Student: How can an antibody grip a site where hydrophobic strand residues lie beside acidic loops? The target is a YopX protein domain-containing protein from Flavobacteriales.

Target sequence: MTAQIGEILLIDHQQYIIAEQPLHNYFKKLDHPPYFTPPSPTCWRGYYGKWELRDDELFLINFKGYLDDLNEVDLAYLFPGQEDVFAKWYSGIVKIPQGKLINFNQLTHTSIYEEDLMLCFENGKLIDYIVHSNCTNSEREVEI

Starting Fv: VH: QITLKESGPTLVKPTQTLTLTCTFSGFLLQLPDSADSWIRQPPGKALEWLASINRDDEKFYNPSLKSRLTVTKDTSKNQVVLTMTNMDPVDTATYYCARSNNNIFSYWGQGTLVTVSS VL: DIQMTQSPSSLSTSVGDRVTITCRASQDISNNLAWYQQKPGKAPKLLIYDATSRVSGVASRFSGSGSGTDFTFTISSLQPEDVATYFCQQYRSLPLTFGQGTKLEIK

Computed backbone of the complex, before any changes:
């Protein structure tokens, strides 16, 4: 199995890698979703999105897709006439790992950090966030 | 969208201790490289970074002022507090709180002018 | 400490002119440089980060270039609303330091 390249989420001028694919929900709504050809084993979806959180709104700010014969297409292919696209279709959770690395799962080739910052979106808007701990409680003991 | 607002005295006498409070409202994401800072600007002069406090409660101080500065935060009140001891007329400035990611300041309070005089 | 030196300290020019402001770091800061605009009585506003990256919503007439120790901020065609003081800031190492500013006026 080959690990898949995550997409980029820009928050406050810093890049974060996300495993979620907010365009998947958009493509599911289309009568005739586009077909993308994988450019490599690390990108089976055949496209990359780049996203930005602007205040509480999620925007698609860049897109690269690979058609048959690996011709590249950009954001205008999906959203003609738009520069940056508000992700109004997206409801879901985006995770940003943070803190110290505490484990590496050799079976899935995934790193596990102390915490996940979980961003909760509804119709493209950030409505809540939650910090989820991946540590045991004894490892997180806090003195007063 | 987040907003920041400084509060505290606008007039302080020499030798007194200044305490300023920055109050945050809106979504306050705890990003890995986020920090809250105090930055001052004397009238007509350059900005001077004073102190920062990050999500892990680590504190950083400008070495030239470290002995006079204390920064703390109260996450239950969404507040960051600066204490600066032994104020002098040269410390007259507009004091800003600001939020950064990777030390790049995207969010600033309106600033509060603190005048130090007899 | 890393000293940031801006040039010029003030500049008066005409609407439509190209404006160039430079910032020099006392040691290598890679691309860890930001540019801010500050209007009288207001807090600074971030325009450029990582030396060349424009903040979303900032007009395309603003740009930055350079790396290492020498950096340039450019307004391609000055507009009346661009009257302000402009500062650079390094974030390579603590203490964080700012340039002394360049006051931009219209003739």
């Amino acid at each position: 199995m080959t690990a898949q390249i995550g997409e980029i989420l820009l928050i406050d001028h810093q890049q974060y890698i996300i495993a979620e694919q907010p365009l998947h929900n958009y493509f599911k709504k289309l009568d005739h979703p586009p077909y993308f050809t994988p450019p490599s084993p690390t990108c089976w979806r055949g496209y990359y999105g780049k996203w930005e959180l602007r205040d509480d709104e999620l925007f698609l700010i860049n897109f690269k897709g690979y058609l048959d014969d690996l011709n590249e297409v950009d954001l205008a292919y999906l959203f003609p006439g738009q520069e940056d696209v508000f992700a109004k279709w997206y409801s879901g959770i985006v995770k940003i790992p943070q803190g110290k690395l505490i484990n590496f799962n050799q079976l899935t080739h995934t790193s596990i950090y102390e915490e996940d910052l979980m961003l909760c979106f509804e119709n493209g808007k950030l409505i809540d966030y939650i910090v989820h701990s991946n540590c045991t409680n004894s490892e997180r003991e806090v003195e007063i | 969208q987040i907003t920041l607002k400084e509060s505290g005295p606008t007039l302080v006498k020499p030798t007194q201790t200044l305490t300023l409070t920055c109050t945050f409202s809106g979504f306050l994401l705890q990003l890995p490289d986020s920090a809250d800072s105090w930055i001052r600007q004397p009238p007509g002069k350059a900005l001077e970074w004073l102190a920062s406090i990050n999500r892990d409660d680590e504190k950083f101080y400008n070495p030239s002022l470290k002995s006079r500065l204390t920064v703390t935060k109260d996450t239950s009140k969404n507040q960051v507090v600066l204490t600066m001891t032994n104020m002098d007329p040269v410390d007259t400035a507009t004091y800003y709180c600001a939020r950064s990611n990777n030390n790049i300041f995207s969010y600033w309070g309106q600033g509060t002018l603190v005048t130090v005089s007899s | 400490d890393i000293q940031m030196t801006q040039s010029p300290s003030s500049l008066s020019t005409s609407v439509g002119d190209r404006v160039t402001i430079t910032c020099r770091a006392s040691q290598d800061i890679s691309n860890n440089l930001a540019w801010y605009q500050q209007k009288p009585g207001k807090a600074p506003k971030l325009l450029i980060y990582d030396a060349t990256s424009r903040v979303s919503g900032v007009a395309s007439r603003f740009s930055g270039s350079g790396s290492g120790t020498d950096f340039t901020f450019t307004i391609s065609s000055l507009q009346p609303e661009d009257v302000a003081t402009y500062f650079c800031q390094q974030y390579r190492s603590l203490p964080l330091t700012f340039g002394q500013g360049t006051k931009l006026e219209i003739k």

Tutor: It has to cover nonpolar surface while giving polar groups partners. Every structure and outcome here is computed, with no experiment behind it. H: and L: mark the antibody's heavy and light chains, unprefixed residues are the target's, and numbering is sequential along each chain. Each step is built on and compared with the incumbent, the best design so far.

Student: H:Tyr107 in CDR-H3 only grazes Asp12 and Asp55. What's H:Y107H likely to do to binding?

Tutor: Likely diminish it greatly. No reliable binding pose emerges, and such faint contacts don't explain so large a loss.

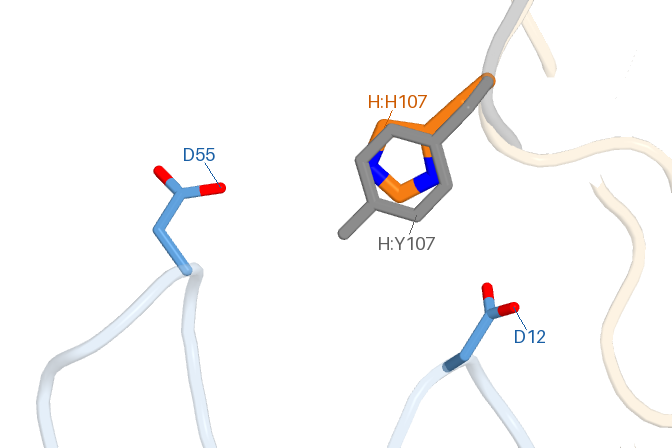
H:Y107H overlaid on the incumbent's pose near Asp12 and Asp55, with the old side chain gray, the new one orange and target residues blue. Only one of the repeated predictions is pictured each time, with dashes for its possible hydrogen bonds; the text follows the consensus of the predictions, so the two can differ.

Student: In CDR-H1, H:Leu28 makes a backbone hydrogen bond to Tyr129, H:Leu29 rests against Leu119, Leu126 and Tyr129, and H:Asp33 has no lasting contact. Can I order H:L28D, H:L29T and H:D33I together without worrying about losing binding?

Tutor: No, binding likely drops sharply, and the pose becomes uncertain. Small or charged polar groups may suit this greasy patch poorly, though no single mutation can be blamed.

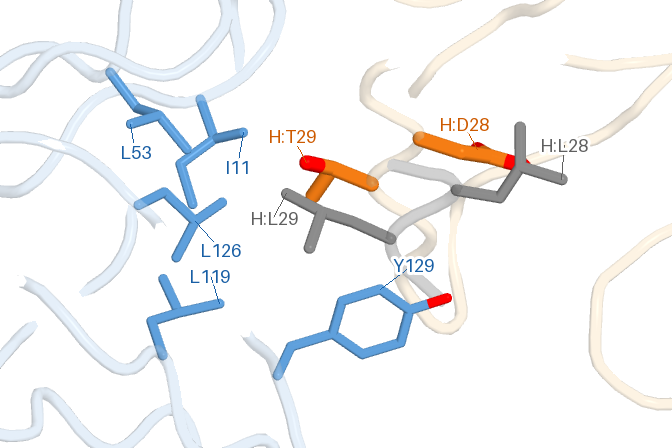
H:L29T and H:L28D overlaid on the incumbent's pose near Leu119, Leu126 and Tyr129.

Student: H:Phe27 lies along Leu126 through Tyr129, while H:Gln30 brushes Gln98 and Val131. Is a variant with H:F27W, H:Q30S and H:D33S worse at binding than the incumbent?

Tutor: Yes, it is predicted to be worse. Its contacts are unclear. Tryptophan may be too bulky, or the serines may loosen the loop.

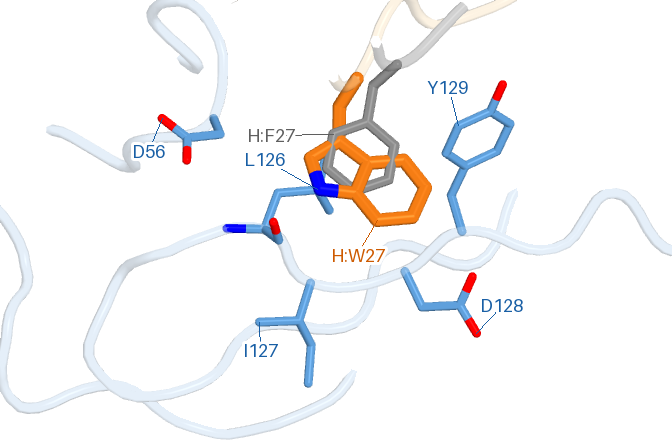
H:F27W beside Asp56 and Leu126 through Tyr129.

Student: H:Arg55 in CDR-H2 forms a salt bridge with Glu115. Would swapping the incumbent for H:R55N improve our hit?

Tutor: No, a large predicted setback, with no dependable pose. Asparagine is short and neutral, so losing the charge pair is the probable cause.

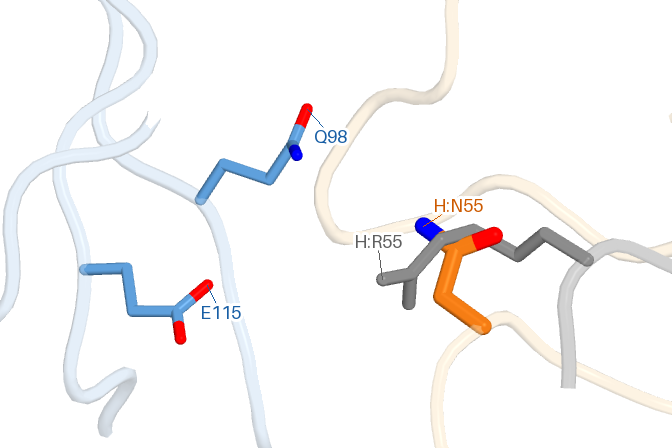
H:R55N beside Gln98 and Glu115.

Student: H:Ser106 in CDR-H3 hydrogen-bonds to His13. What's the binding outcome of H:S106D?

Tutor: A predicted reduction. The new contacts can't be assigned, but a carboxylate could be repelled by nearby Asp12.

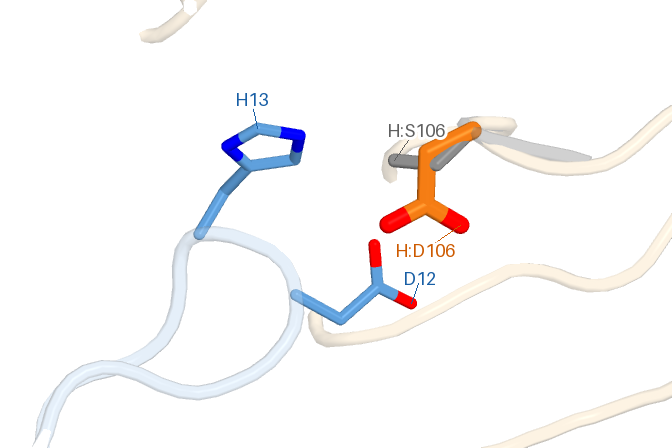
H:S106D overlaid on the incumbent's pose near Asp12 and His13.

Student: H:Ser100, in the same loop, has no consistent target partner. What's H:S100G likely to do to binding?

Tutor: Likely diminish it, leaving the docking uncertain. Contacts offer no explanation, although glycine might make CDR-H3 too flexible.

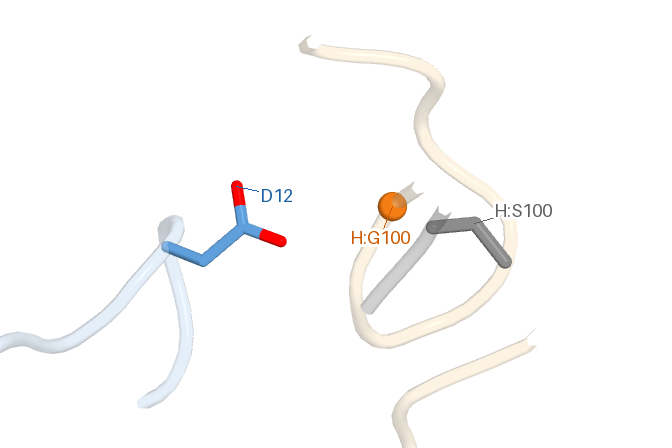
H:S100G shown with Asp12.

Student: Can I safely order H:F27R, H:L28M and H:R55Y together? The old residues supply the packing along Leu126 through Tyr129, the backbone bond to Tyr129 and the bridge to Glu115.

Tutor: No, binding likely drops. There is no trustworthy pose, but tyrosine cannot keep a salt bridge, and arginine would bring charge to a largely nonpolar contact. Either could contribute.

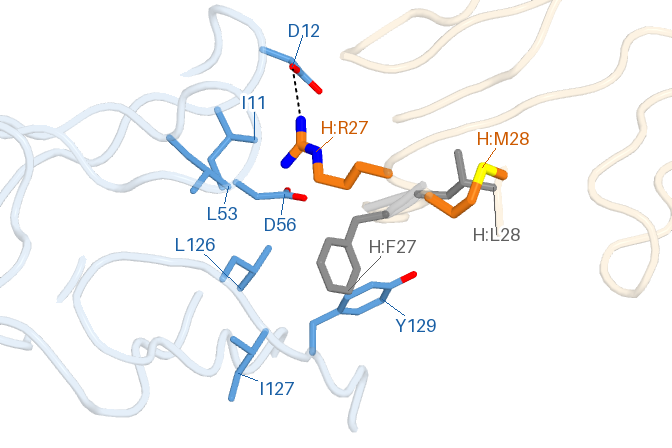
H:F27R and H:L28M near Leu126, Ile127 and Tyr129.

Student: H:Leu31 sits against Ile11 and Tyr16. Is H:L31Y worse than the incumbent when joined by H:R55K at the salt bridge and H:S100Y at that partnerless serine?

Tutor: Yes, modelled binding is worse, and the arrangement is unresolved. The tyrosines might crowd their surroundings, or lysine might lack arginine's reach despite keeping its charge.

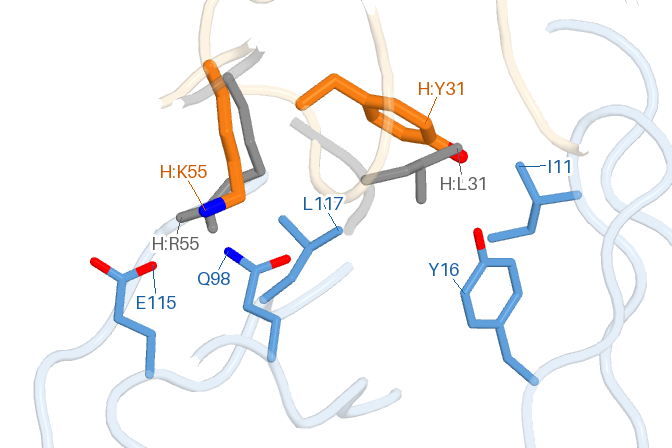
H:L31Y and H:R55K overlaid on the incumbent's pose near Ile11, Tyr16 and Glu115.

Student: H:Pro32 leans on Gln98, H:Ser106 bonds to His13, and L:Arg92 in CDR-L3 has no regular contact. Would switching to H:P32A, H:S106D and L:R92D improve our hit?

Tutor: No, expect a large setback. No clear pose forms. H:S106D is already unfavorable alone, and further negative charge may suit this acidic target badly, but the other mutations' shares are unknown.

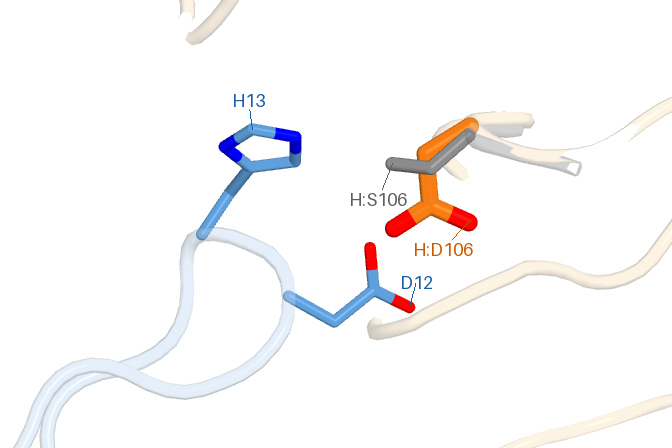
H:S106D from the triple variant, overlaid on the incumbent's pose near Asp12 and His13.

Student: H:Gln30 only skims Gln98 and Val131. What's the binding outcome of H:Q30P?

Tutor: A predicted improvement, making this the new incumbent. H:Pro30 makes a backbone hydrogen bond to Gln98 and nestles against Leu117 and Tyr129. Its ring offers nonpolar surface and restricts the backbone, plausibly holding CDR-H1 in a shape that fits the strands.

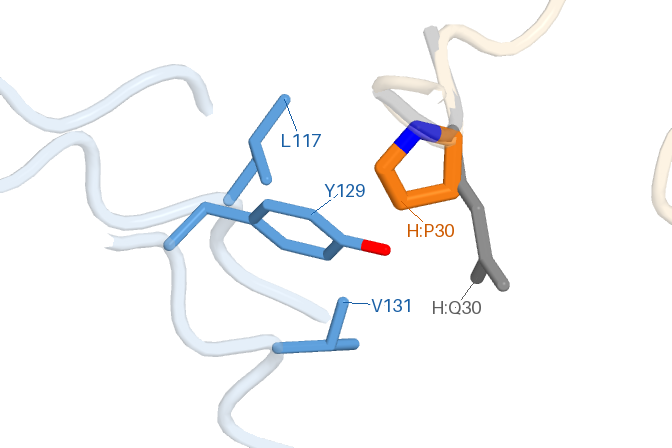
H:Q30P beside Leu117, Tyr129 and Val131.

Student: H:Phe27 covers Leu126 through Tyr129, H:Leu29 touches Leu119, Leu126 and Tyr129, and H:Ser34 lacks a stable contact. What are H:F27I, H:L29Y and H:S34I together likely to do to binding?

Tutor: Likely enhance it greatly, so all three join H:Pro30 in the incumbent. H:Tyr29 keeps leucine's partners and adds Ile11, Leu53 and Leu117. H:Ile27 covers the same stretch as before, and H:Ile34 still has no firm partner. Elsewhere, H:Gln1 gains a backbone hydrogen bond to Asp56, H:Pro30 reaches Val131, and H:Leu31 reaches Leu117. The aromatic ring may fill the hydrophobic patch more fully, but the three mutations' contributions aren't separated.

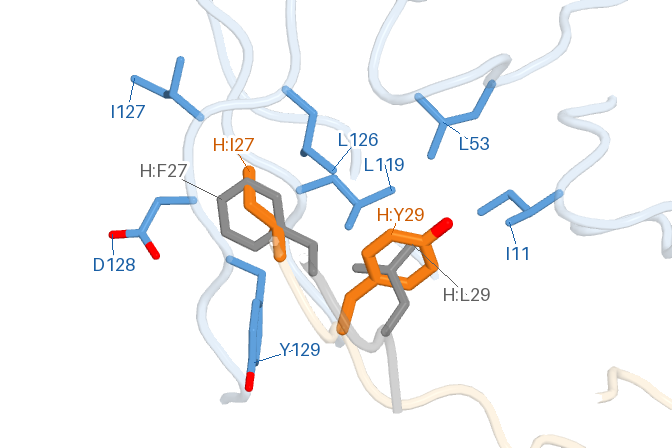
H:L29Y and H:F27I among Ile11, Leu53, Leu119 and Leu126 through Tyr129.

Student: Can I order H:I27F, H:Y29L and H:P30K without losing binding? That restores two original residues on the hydrophobic patch and replaces the proline that now contacts Gln98, Tyr129 and Val131.

Tutor: No, binding likely falls steeply, with no convincing pose. Giving up both tyrosine's reach and proline's rigidity may be responsible. Keeping H:Ile34 is not enough to compensate.

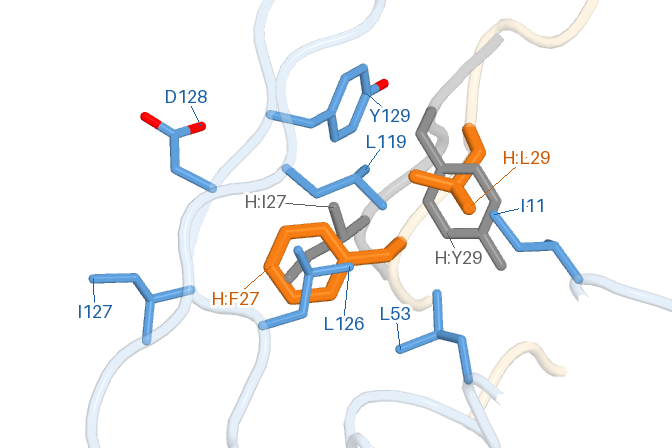
H:Y29L and H:I27F among Ile11, Leu53, Leu119 and Leu126 through Tyr129.

Student: Suppose only that proline changes, with its backbone bond to Gln98 and its ring against Tyr129 and Val131. Is H:P30L worse than the incumbent?

Tutor: Yes, it is predicted to be worse. Leucine retains those contacts, and H:Tyr29 even gains a hydrogen bond to Asp12, so contacts don't account for the loss. That suggests proline's value lies in shaping the backbone.

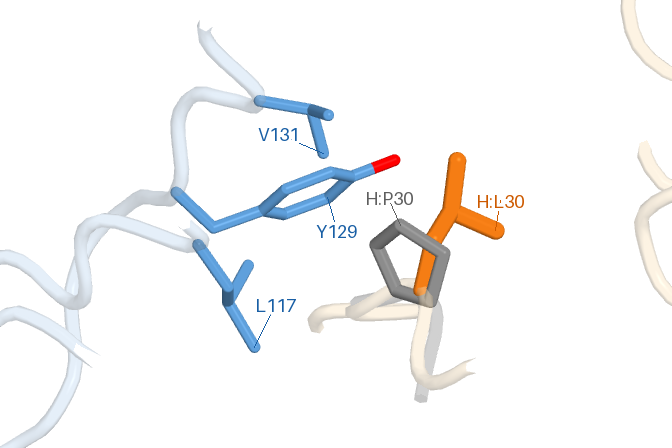
H:P30L beside Leu117, Tyr129 and Val131.

Student: H:Asn101 hydrogen-bonds to Tyr16 and the Ile11 backbone while touching Asp12 and Gln14. H:Tyr107 now hydrogen-bonds to Asp12, and H:Arg55 pairs with Glu115. Would adopting H:R55N, H:N101K and H:Y107N improve our hit?

Tutor: No, a large computed setback, with the placement in doubt. H:R55N is very costly alone in the earlier background and might suffice. Lysine also probably cannot reproduce the bonds of asparagine's compact amide, which both donates and accepts.

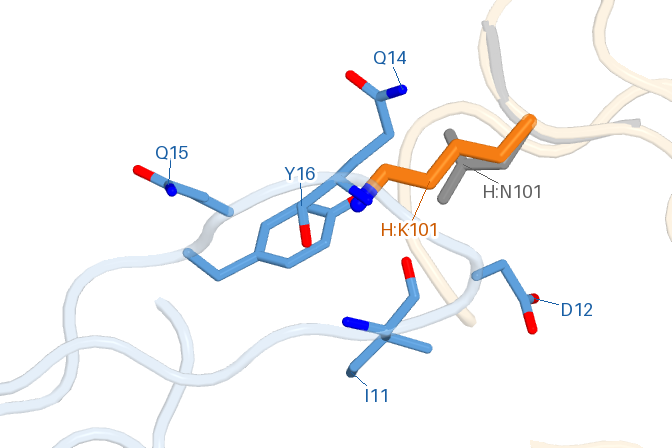
H:N101K overlaid on the incumbent's pose near Ile11, Asp12, Gln14 and Tyr16.

Student: H:Tyr29 spans the hydrophobic patch, H:Leu31 meets Ile11, Tyr16 and Leu117, and L:Ser56 in CDR-L2 hydrogen-bonds to Glu52 and Arg54. What's the binding outcome of H:Y29F, H:L31V and L:S56Q?

Tutor: A large predicted reduction. H:Phe29 keeps tyrosine's partners, but H:Val31 retains only Tyr16, and L:Gln56 holds Arg54 while losing Glu52. Valine's shorter reach and the missing hydrogen bond are plausible causes, though tyrosine's hydroxyl could matter too.

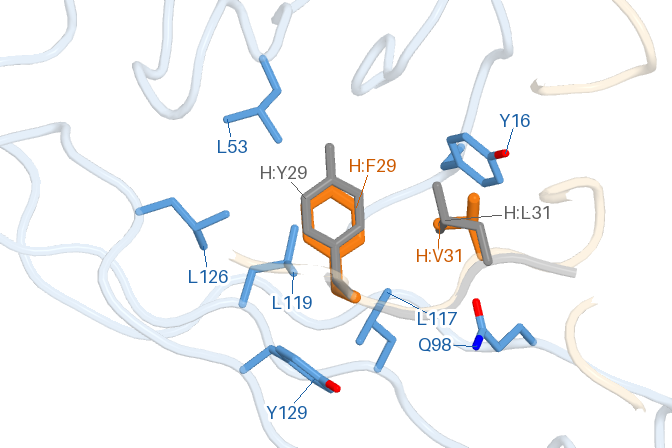
H:Y29F and H:L31V near Tyr16, Leu53, Leu117 and Tyr129.

Student: Which design comes out best overall?

Tutor: The one carrying H:F27I, H:L29Y, H:Q30P and H:S34I, all in CDR-H1. It has a confidently modelled interface and is predicted to bind far better than the start.

Final Fv: VH: QITLKESGPTLVKPTQTLTLTCTFSGILYPLPDIADSWIRQPPGKALEWLASINRDDEKFYNPSLKSRLTVTKDTSKNQVVLTMTNMDPVDTATYYCARSNNNIFSYWGQGTLVTVSS VL: DIQMTQSPSSLSTSVGDRVTITCRASQDISNNLAWYQQKPGKAPKLLIYDATSRVSGVASRFSGSGSGTDFTFTISSLQPEDVATYFCQQYRSLPLTFGQGTKLEIK

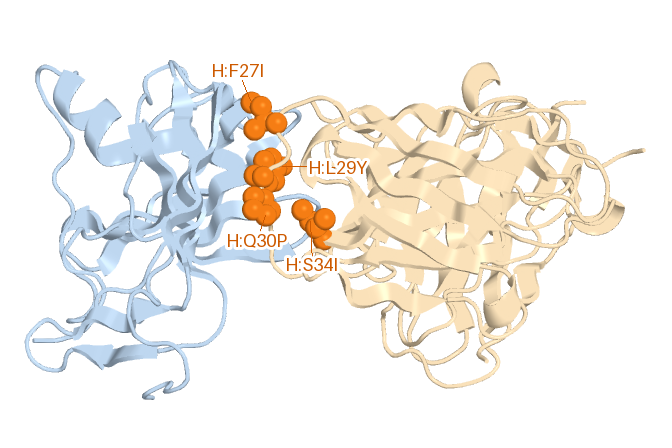
The final complex, with the target pale blue, the binder pale orange and side chains that differ from the start as orange spheres.

Student: So what does this target want from a binder?

Tutor: The predictions favor a firm, largely hydrophobic CDR-H1 across the strands. That means H:Ile27 along Leu126 through Tyr129, aromatic H:Tyr29 reaching Ile11 and Leu53, rigid H:Pro30, and H:Leu31 long enough to span Ile11, Tyr16 and Leu117. Backbone bonds to Tyr129 and Gln98 secure the loop, while the role of H:Ile34 is unclear.

Around that core, they favor matched polar partners: positive H:Arg55 for Glu115, small neutral H:Ser106 for His13, and H:Tyr107 beside Asp12. The amide of H:Asn101 and the hydroxyl of L:Ser56 also look worth keeping, though neither is changed alone. They argue against removing the salt bridge, adding negative charge near Asp12 or loosening the loops and, less certainly, against shortening H:Leu31 or putting charges on the hydrophobic patch.